Client: A valine in a strand of the target, ferrous iron transport protein A from Candidatus Lokiarchaeota, offers our antibody Fv both its backbone and its side chain.

Target: MEPKFENSLQENKKIVPLVKRLIECSTGEKLKVLRVNAGYHAKRRLANLGIIPGVQIIKRKAAPFRGPIEVIVKGSLLVIGRGLAARIIVMIEKSK

Starting Fv: VH: QVQLQQSGTELVMPGASVKMSCKASGYNSLEFWIHWVKQRPGQGLEWIGSILPIANLISHNEKFKGKATLTVDESSSTAYMQLSSLTSEDSAVYFCSRSMMSGHYLDYWGQGTSVTVSS VL: DIVLTQSPAILSVSPGERVSFSCRASQNINKYLHWYQQRTNESPRLIIKYASTLASGIPSRFSGSGSGTDFTLSINSVESEDIADYYCQQSLELPLTFGGGTKLELK

The predicted pose of the binder on its target:
């Protein structure tokens, strides 16, 4: 069951929610996982790596020319293929 | 190609509720915000709230909390807005519109649903 | 809430004239300002996004400028089909807000 997020806090209430696919995010952005839009096996693999709704991740470097995506999840560095990164829906936590 | 088709005109009694629909077609509606906007006769536009199906996320104008309830049926690509405890102040045209996940400019609009709350 | 003040309330022009619409924000909104056209008995239509980017399918006679607090929509040669109400909208903060509108009419 995927959690429902809402702009109910005073700070969150003023911030326009910026939602992206992980593949679209910039290096250094602090992100919160909203949904993993993938099939059962891929979703299960990501969950085993700690990528589940509500978890904070930090996007690190993407290799140039369509390389894999590096993220930090709970202090651990993970490498995620671009196909899977396109299926991870995140909210930017330090948006204007 | 992109189309937002809204439900028809509603004539309702004070104190009642009304539920209107906005059916999306021609694009992957799960990946776009659906916004609801109120326009009273001869007046401007007021944002009510929005829902993003793929993220299961709702944003709303505090002014409309308790008045408007936003839902979506993903299988039919249809967004709904229910207005409760209707008064004459709720008589308006209600538009649905969409925006991209990461942007909040309203690039396509439905035709509007007119609600008249009888006196 | 961010207040958008549009002026004037009504613009009366002859066909072919240049016209400008003003939108002023109560605080700095960078370029998070969008413009819409609404003809009588129609839905709003996006004209300009992010202060100056022309929306798809919009004629080049429309242009937008400004950033921060002062924004302008311009039509360099008004045509009869441009008769409508025009609204600005900000997307920097929730709630999303619209200006009060400016009505464009022909003399």
């Amino acid at each position: 069951m995927e959690p429902k997020f809402e702009n109910s806090l005073q700070e969150n209430k003023k911030i326009v929610p910026l939602v992206k696919r992980l593949i679209e995010c910039s290096t250094g952005e602090k992100l919160k996982v909203l949904r993993v839009n993938a099939g059962y096996h891929a979703k299960r693999r990501l969950a085993n790596l700690g990528i589940i709704p509500g978890v904070q991740i930090i996007k690190r470097k993407a290799a140039p020319f369509r390389g894999p995506i590096e993220v930090i999840v709970k202090g651990s560095l993970l490498v995620i293929g671009r196909g899977l990164a396109a299926r991870i829906i995140v909210m930017i936590e330090k948006s204007k | 190609q992109v189309q937002l088709q809204q439900s028809g005109t509603e004539l309702v009694m004070p104190g009642a509720s009304v539920k209107m629909s906005c059916k999306a077609s021609g694009y992957n509606s799960l990946e776009f915000w659906i916004h609801w906007v109120k326009q009273r006769p001869g007046q401007g536009l007021e944002w009510i709230g929005s829902i993003l199906p793929i993220a299961n996320l709702i944003s709303h104008n505090e002014k409309f909390k308790g008045k408007a309830t936003l839902t979506v049926d993903e299988s039919s690509s249809t967004a709904y807005m229910q207005l409760s405890s209707l008064t004459s102040e709720d008589s308006a045209v209600y538009f649905c519109s969409r925006s991209m996940m990461s942007g909040h400019y309203l690039d396509y609009w439905g035709q509007g649903t007119s609600v008249t709350v009888s006196s | 809430d961010i207040v958008l003040t549009q002026s004037p309330a009504i613009l009366s022009v002859s066909p072919g004239e240049r016209v400008s619409f003003s939108c002023r924000a109560s605080q700095n909104i960078n370029k998070y300002l969008h413009w819409y056209q609404q003809r009588t008995n129609e839905s709003p239509r996006l004209i300009i996004k992010y202060a100056s980017t022309l929306a798809s399918g919009i004629p080049s006679r429309f242009s937008g400028s400004g950033s921060g607090t002062d924004f302008t929509l311009s039509i360099n040669s008004v045509e009869s089909e441009d008769i409508a109400d025009y609204y600005c909208q900000q997307s920097l903060e929730l709630p999303l807000t619209f200006g009060g509108g400016t009505k464009l009419e022909l003399k």

Consultant: That is V19. Target residues go unprefixed, H: and L: mark the heavy and light chains, and numbering is sequential along each. Every structure and binding change here is a computational prediction, with nothing measured.

Client: What about H:N56I/H:L57P? H:N56 rests against K4, and H:L57 skims P17, V19 and L34, among others.

Consultant: It ranks lower. The K4 contact goes, as does a salt bridge from H:E62 to K13. Proline may distort this loop, CDR-H2.

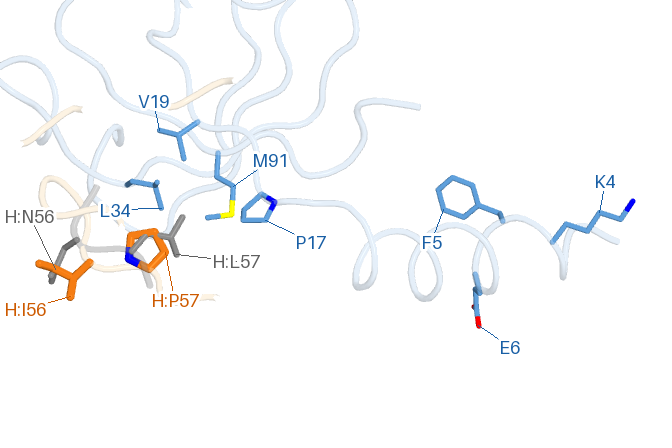
H:N56I/H:L57P near K4, P17 and V19, with old side chains gray, new ones orange and target residues blue. In every panel, a dashed line is a polar contact in that particular model; some don't hold up in repeat predictions, and the text doesn't count them.

Client: And H:L52I/H:A55D/L:N30R/L:Y32F? H:L52 meets V19, H:A55 meets L34 and L:Y32 meets K96, while L:N30 has no lasting partner.

Consultant: That is predicted to weaken binding. The heavy-chain contacts persist, but K96 is released. Aspartate may be costly beside hydrophobic L34.

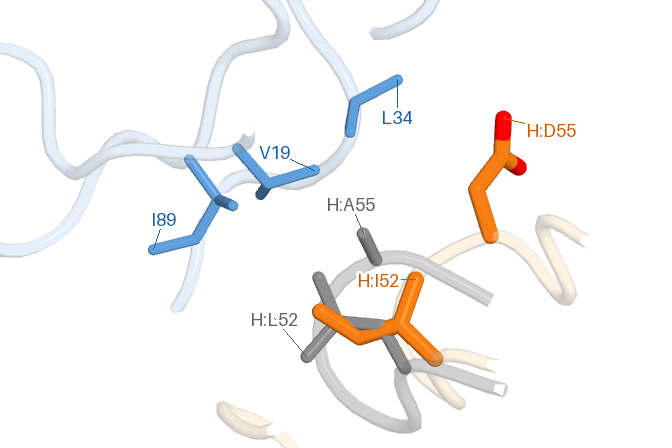
H:A55D/H:L52I beside V19, L34 and I89.

Client: Consider H:L52W/L:L94M. Besides H:L52 on V19, this changes a leucine that lies against V16 and P17 and pairs backbones with K14.

Consultant: It ranks far lower, with no reliable placement on the target. Tryptophan may crowd V19, or methionine may fit less snugly.

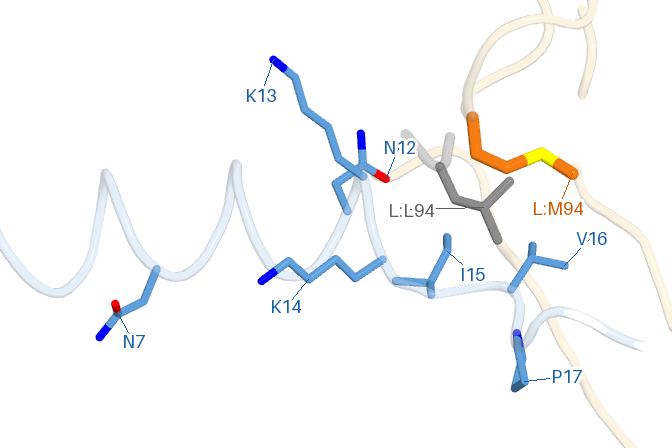
L:L94M with K14, V16 and P17.

Client: What of H:S59G/H:M101W/L:L94Q? H:S59 grazes P17, H:M101 holds V19 by backbone and side chain, and L:L94 covers V16 and P17.

Consultant: Predicted binding weakens sharply, and the pose becomes uncertain. Polar glutamine plausibly suits that nonpolar patch poorly, though any of these mutations could be responsible.

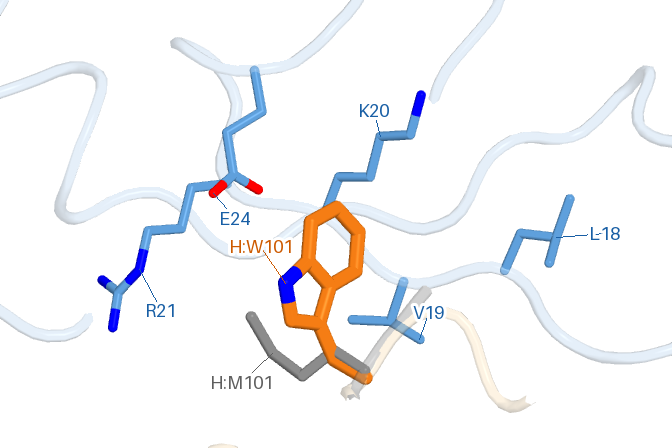
H:M101W near V19, R21 and E24, overlaid on the earlier pose.

Client: Take H:N56S/H:H104R. H:N56 touches K4, while H:H104 sits on V16 and hydrogen-bonds to the P17 backbone.

Consultant: This is expected to hurt. Serine leaves K4, arginine only brushes V16, and H:W33 slips off P17. Losing histidine's hydrogen bond probably contributes.

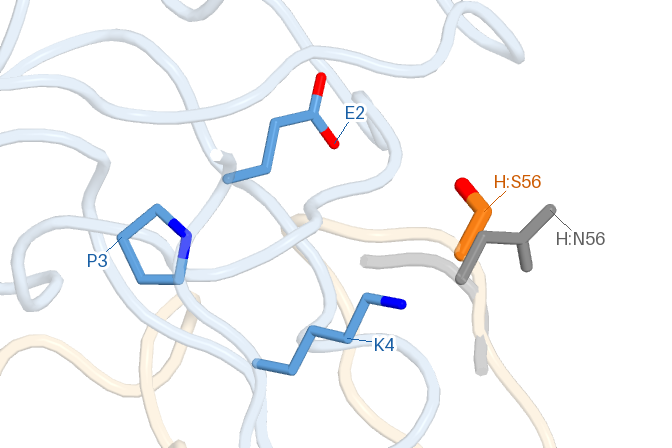
H:N56S near E2, P3 and K4.

Client: How about H:L57I/L:E93Y? H:L57 skims L34 and its surroundings, and L:E93 skims K14 and V16.

Consultant: The ranking is essentially unchanged, so the baseline stays. Isoleucine settles on L34 and tyrosine on I15, perhaps offset by the loss of H:E62's bridge to K13.

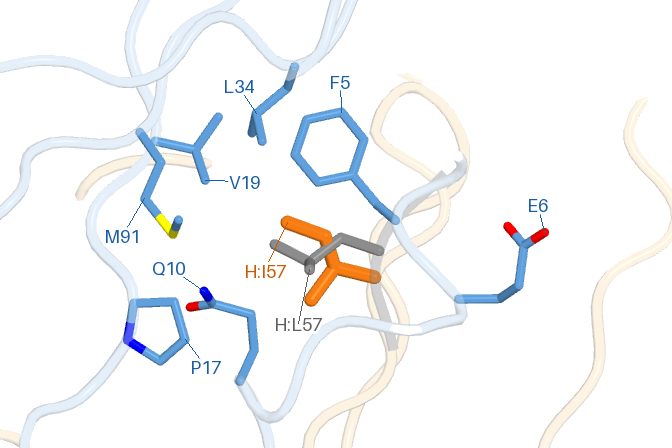
H:L57I near P17, V19 and L34.

Client: And H:N56Y/H:M101R, replacing the side chains against K4 and V19?

Consultant: That ranks higher and becomes the baseline. H:R101 keeps the backbone pairing with V19, adds a hydrogen bond there and forms a salt bridge with E24, despite positive R21 nearby. H:Y56 lies against P3, F5 and R35, hydrogen-bonding to R35 and the E6 backbone. Either mutation could explain the gain.

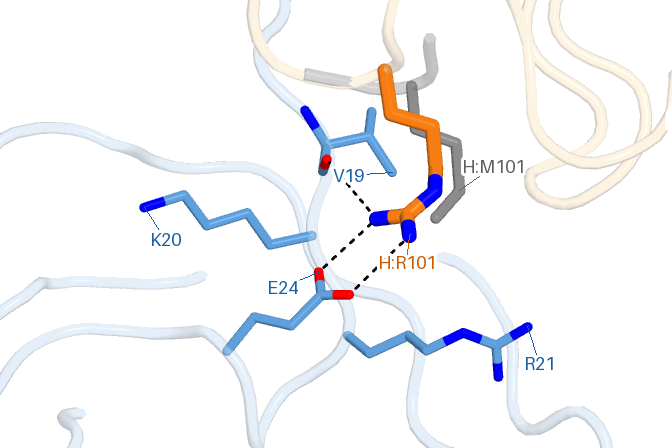
H:M101R with V19, K20, R21 and E24.

Client: What about H:I51V/H:Y56F/L:E93Q? H:I51 now touches F5, H:Y56 has those new contacts, and L:E93 grazes K14 and V16.

Consultant: It ranks about level and is not kept. Packing survives while the hydrogen bond to R35 disappears, suggesting tyrosine's hydroxyl is dispensable.

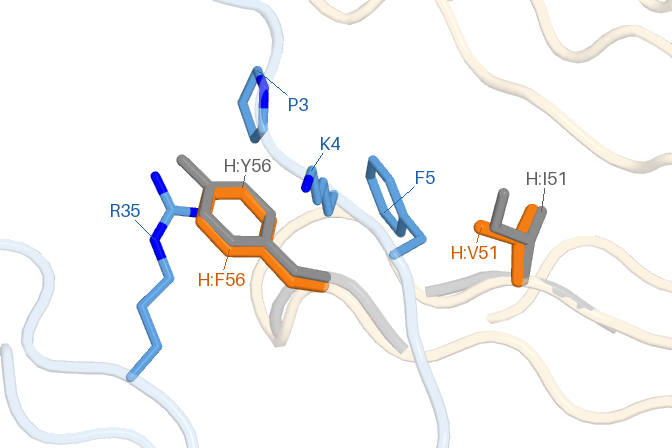
H:Y56F/H:I51V beside P3, F5 and R35.

Client: Consider H:I54R/H:Y56F/H:L57F/L:S91N. H:I54 contacts I89 and has a backbone hydrogen bond to R35. H:Y56 covers F5, H:L57 meets P17, and L:S91 brushes V16.

Consultant: This is expected to hurt badly, leaving no dependable pose. H:Y56F was tolerated earlier, so suspicion falls elsewhere, perhaps on placing arginine by positive R35 and nonpolar I89.

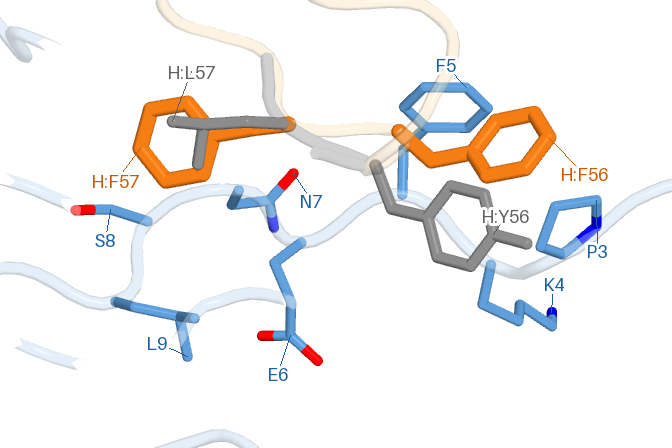
H:L57F/H:Y56F near P3, F5 and E6, overlaid on the earlier pose.

Client: And L:Y32K/L:S91D/L:L92Y? L:Y32 now has no stable partner, and the others just reach V16.

Consultant: These are predicted to strengthen binding and join the baseline. L:K32 grazes L18, and the others still only graze V16, so the contacts don't explain the gain.

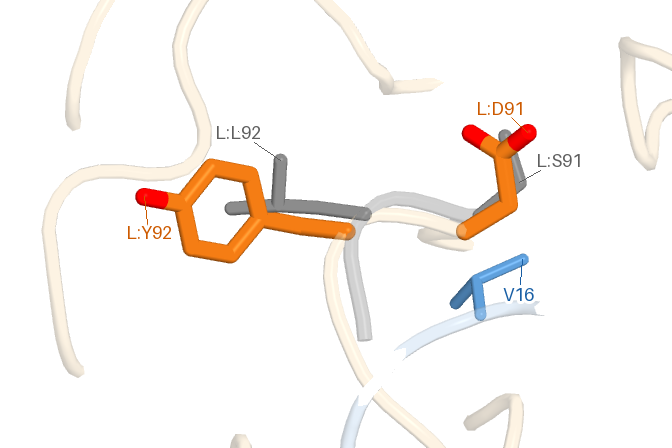
L:L92Y/L:S91D beside V16.

Client: What of H:A55D/H:L57Q/L:K32H? H:A55 lightly touches V19, L34, R35 and I89, H:L57 skirts an overlapping patch, and L:K32 brushes L18.

Consultant: The design ranks much lower, without a trustworthy pose. Polar groups facing that largely hydrophobic surface are a plausible cause.

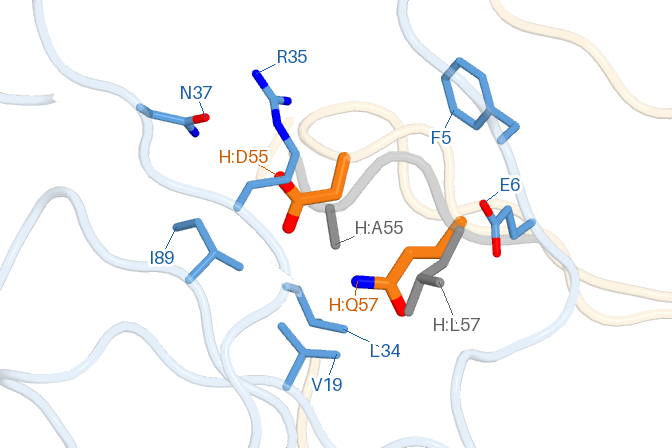
H:L57Q/H:A55D near V19, L34 and I89, overlaid on the earlier pose.

Client: Take H:L52Y/H:I54L/H:Y56S/H:S59N. In order, the old residues meet V19; R35 and I89; P3, F5, E6 and R35; and, faintly, N7 and P17.

Consultant: Predicted binding falls steeply. Contacts with V19, R35 and I89 remain, and asparagine reaches P17, but serine touches nothing steadily and the packing around F5 vanishes. That loss may contribute, as may tyrosine's bulk against V19.

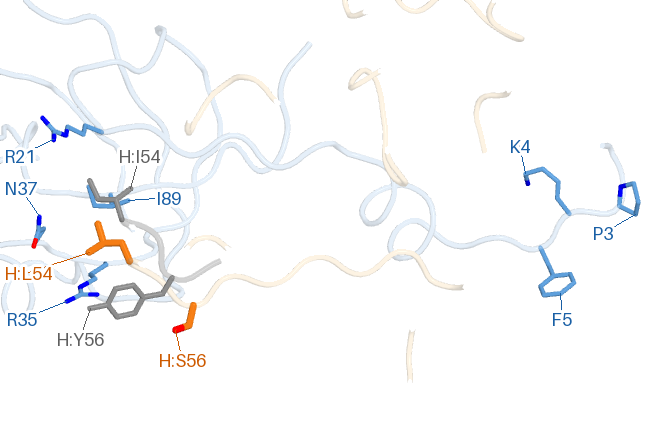
H:I54L/H:Y56S with F5, R35 and I89.

Client: How about H:E31P/H:L52K/H:L57V/H:S102N? H:E31 forms a salt bridge with R21, H:L52 rests on V19, H:L57 skims nearby, and H:S102 meets K20.

Consultant: It ranks far lower, with no convincing pose. Removing the bridge and putting a charge against V19 could each be costly.

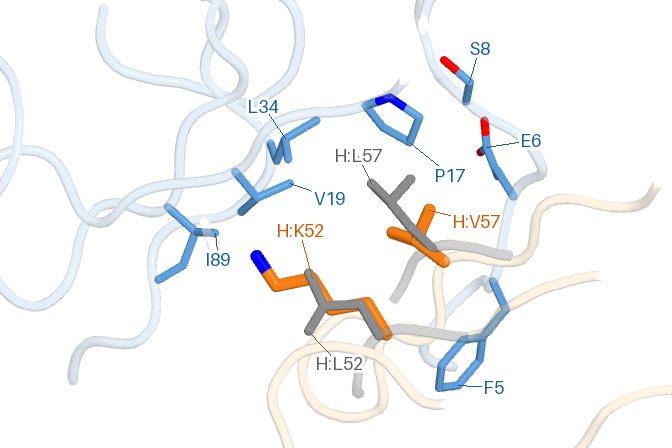
H:L57V/H:L52K near P17, V19 and L34, overlaid on the earlier pose.

Client: And H:L52W/H:Y56E/H:S59F/L:L94Y? H:L52 contacts V19, H:Y56 covers F5, H:S59 grazes P17, and L:L94 spans K14 through P17.

Consultant: That is predicted to weaken binding greatly, and the placement is unresolved. Large rings may not fit where the leucines sat, though no mutation is isolated.

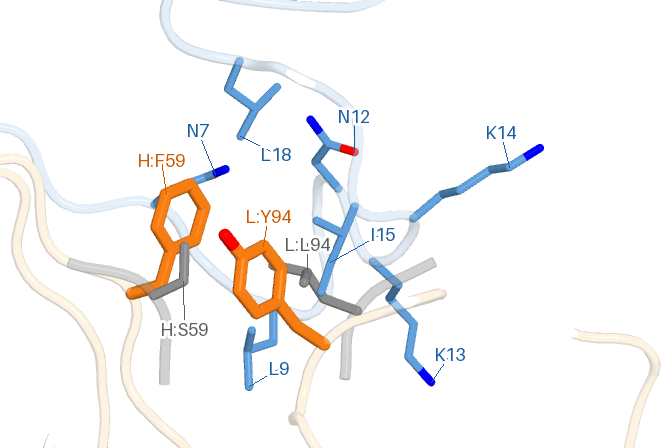
L:L94Y/H:S59F near N7, K14 and I15.

Client: What about H:A55V/H:Y56N/H:I58R/H:S59F? H:A55 brushes L34, R35 and I89, H:Y56 and H:I58 both engage F5 and E6, and H:S59 grazes P17.

Consultant: This is expected to help and becomes the baseline. H:V55 now presses against L34, R35 and I89, and H:F59 against P17. H:N56 and H:R58 lack steady contacts, and F5 is released. Fuller hydrophobic packing probably compensates, so losing F5 need not be costly.

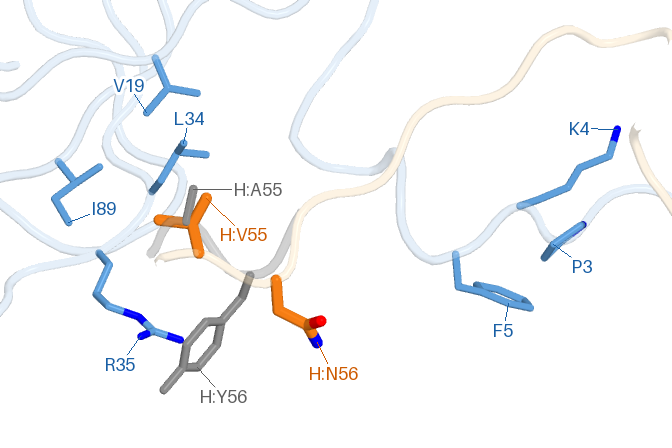
H:A55V/H:Y56N with F5, L34, R35 and I89.

Client: Which design is best overall?

Consultant: That one, ranking far above the start with a confidently predicted interface. It carries H:A55V/H:I58R/H:S59F/H:M101R/L:Y32K/L:S91D/L:L92Y, with H:N56 restored.

Final Fv: VH: QVQLQQSGTELVMPGASVKMSCKASGYNSLEFWIHWVKQRPGQGLEWIGSILPIVNLRFHNEKFKGKATLTVDESSSTAYMQLSSLTSEDSAVYFCSRSMRSGHYLDYWGQGTSVTVSS VL: DIVLTQSPAILSVSPGERVSFSCRASQNINKKLHWYQQRTNESPRLIIKYASTLASGIPSRFSGSGSGTDFTLSINSVESEDIADYYCQQDYELPLTFGGGTKLELK

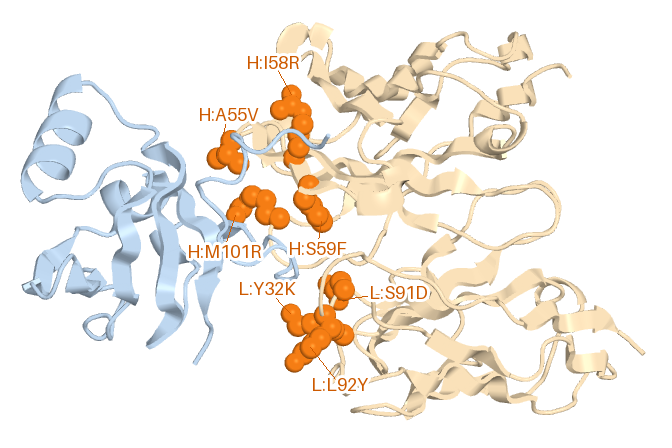
The final complex, with the target pale blue, the binder pale orange and side chains that differ from the start as orange spheres.

Client: So what does this target want?

Consultant: The predictions favor backbone hydrogen bonds from L:L94 to K14, H:R101 to V19 and H:I54 to R35, surrounded by nonpolar packing. That means leucines at H:52 and L:94, compact branched side chains at H:54 and H:55, and aromatics at H:33 and H:59 against P17, with H:H104 bonding to that proline's backbone. Complementary charges complete the site: H:E31 with R21, H:R101 with E24, L:E93 with K14 and H:K65 with E2.

They disfavor replacing H:L52 or L:L94, and putting charge at H:54 or H:55. Since these mutations always came in groups, the preferences for individual positions remain inferences.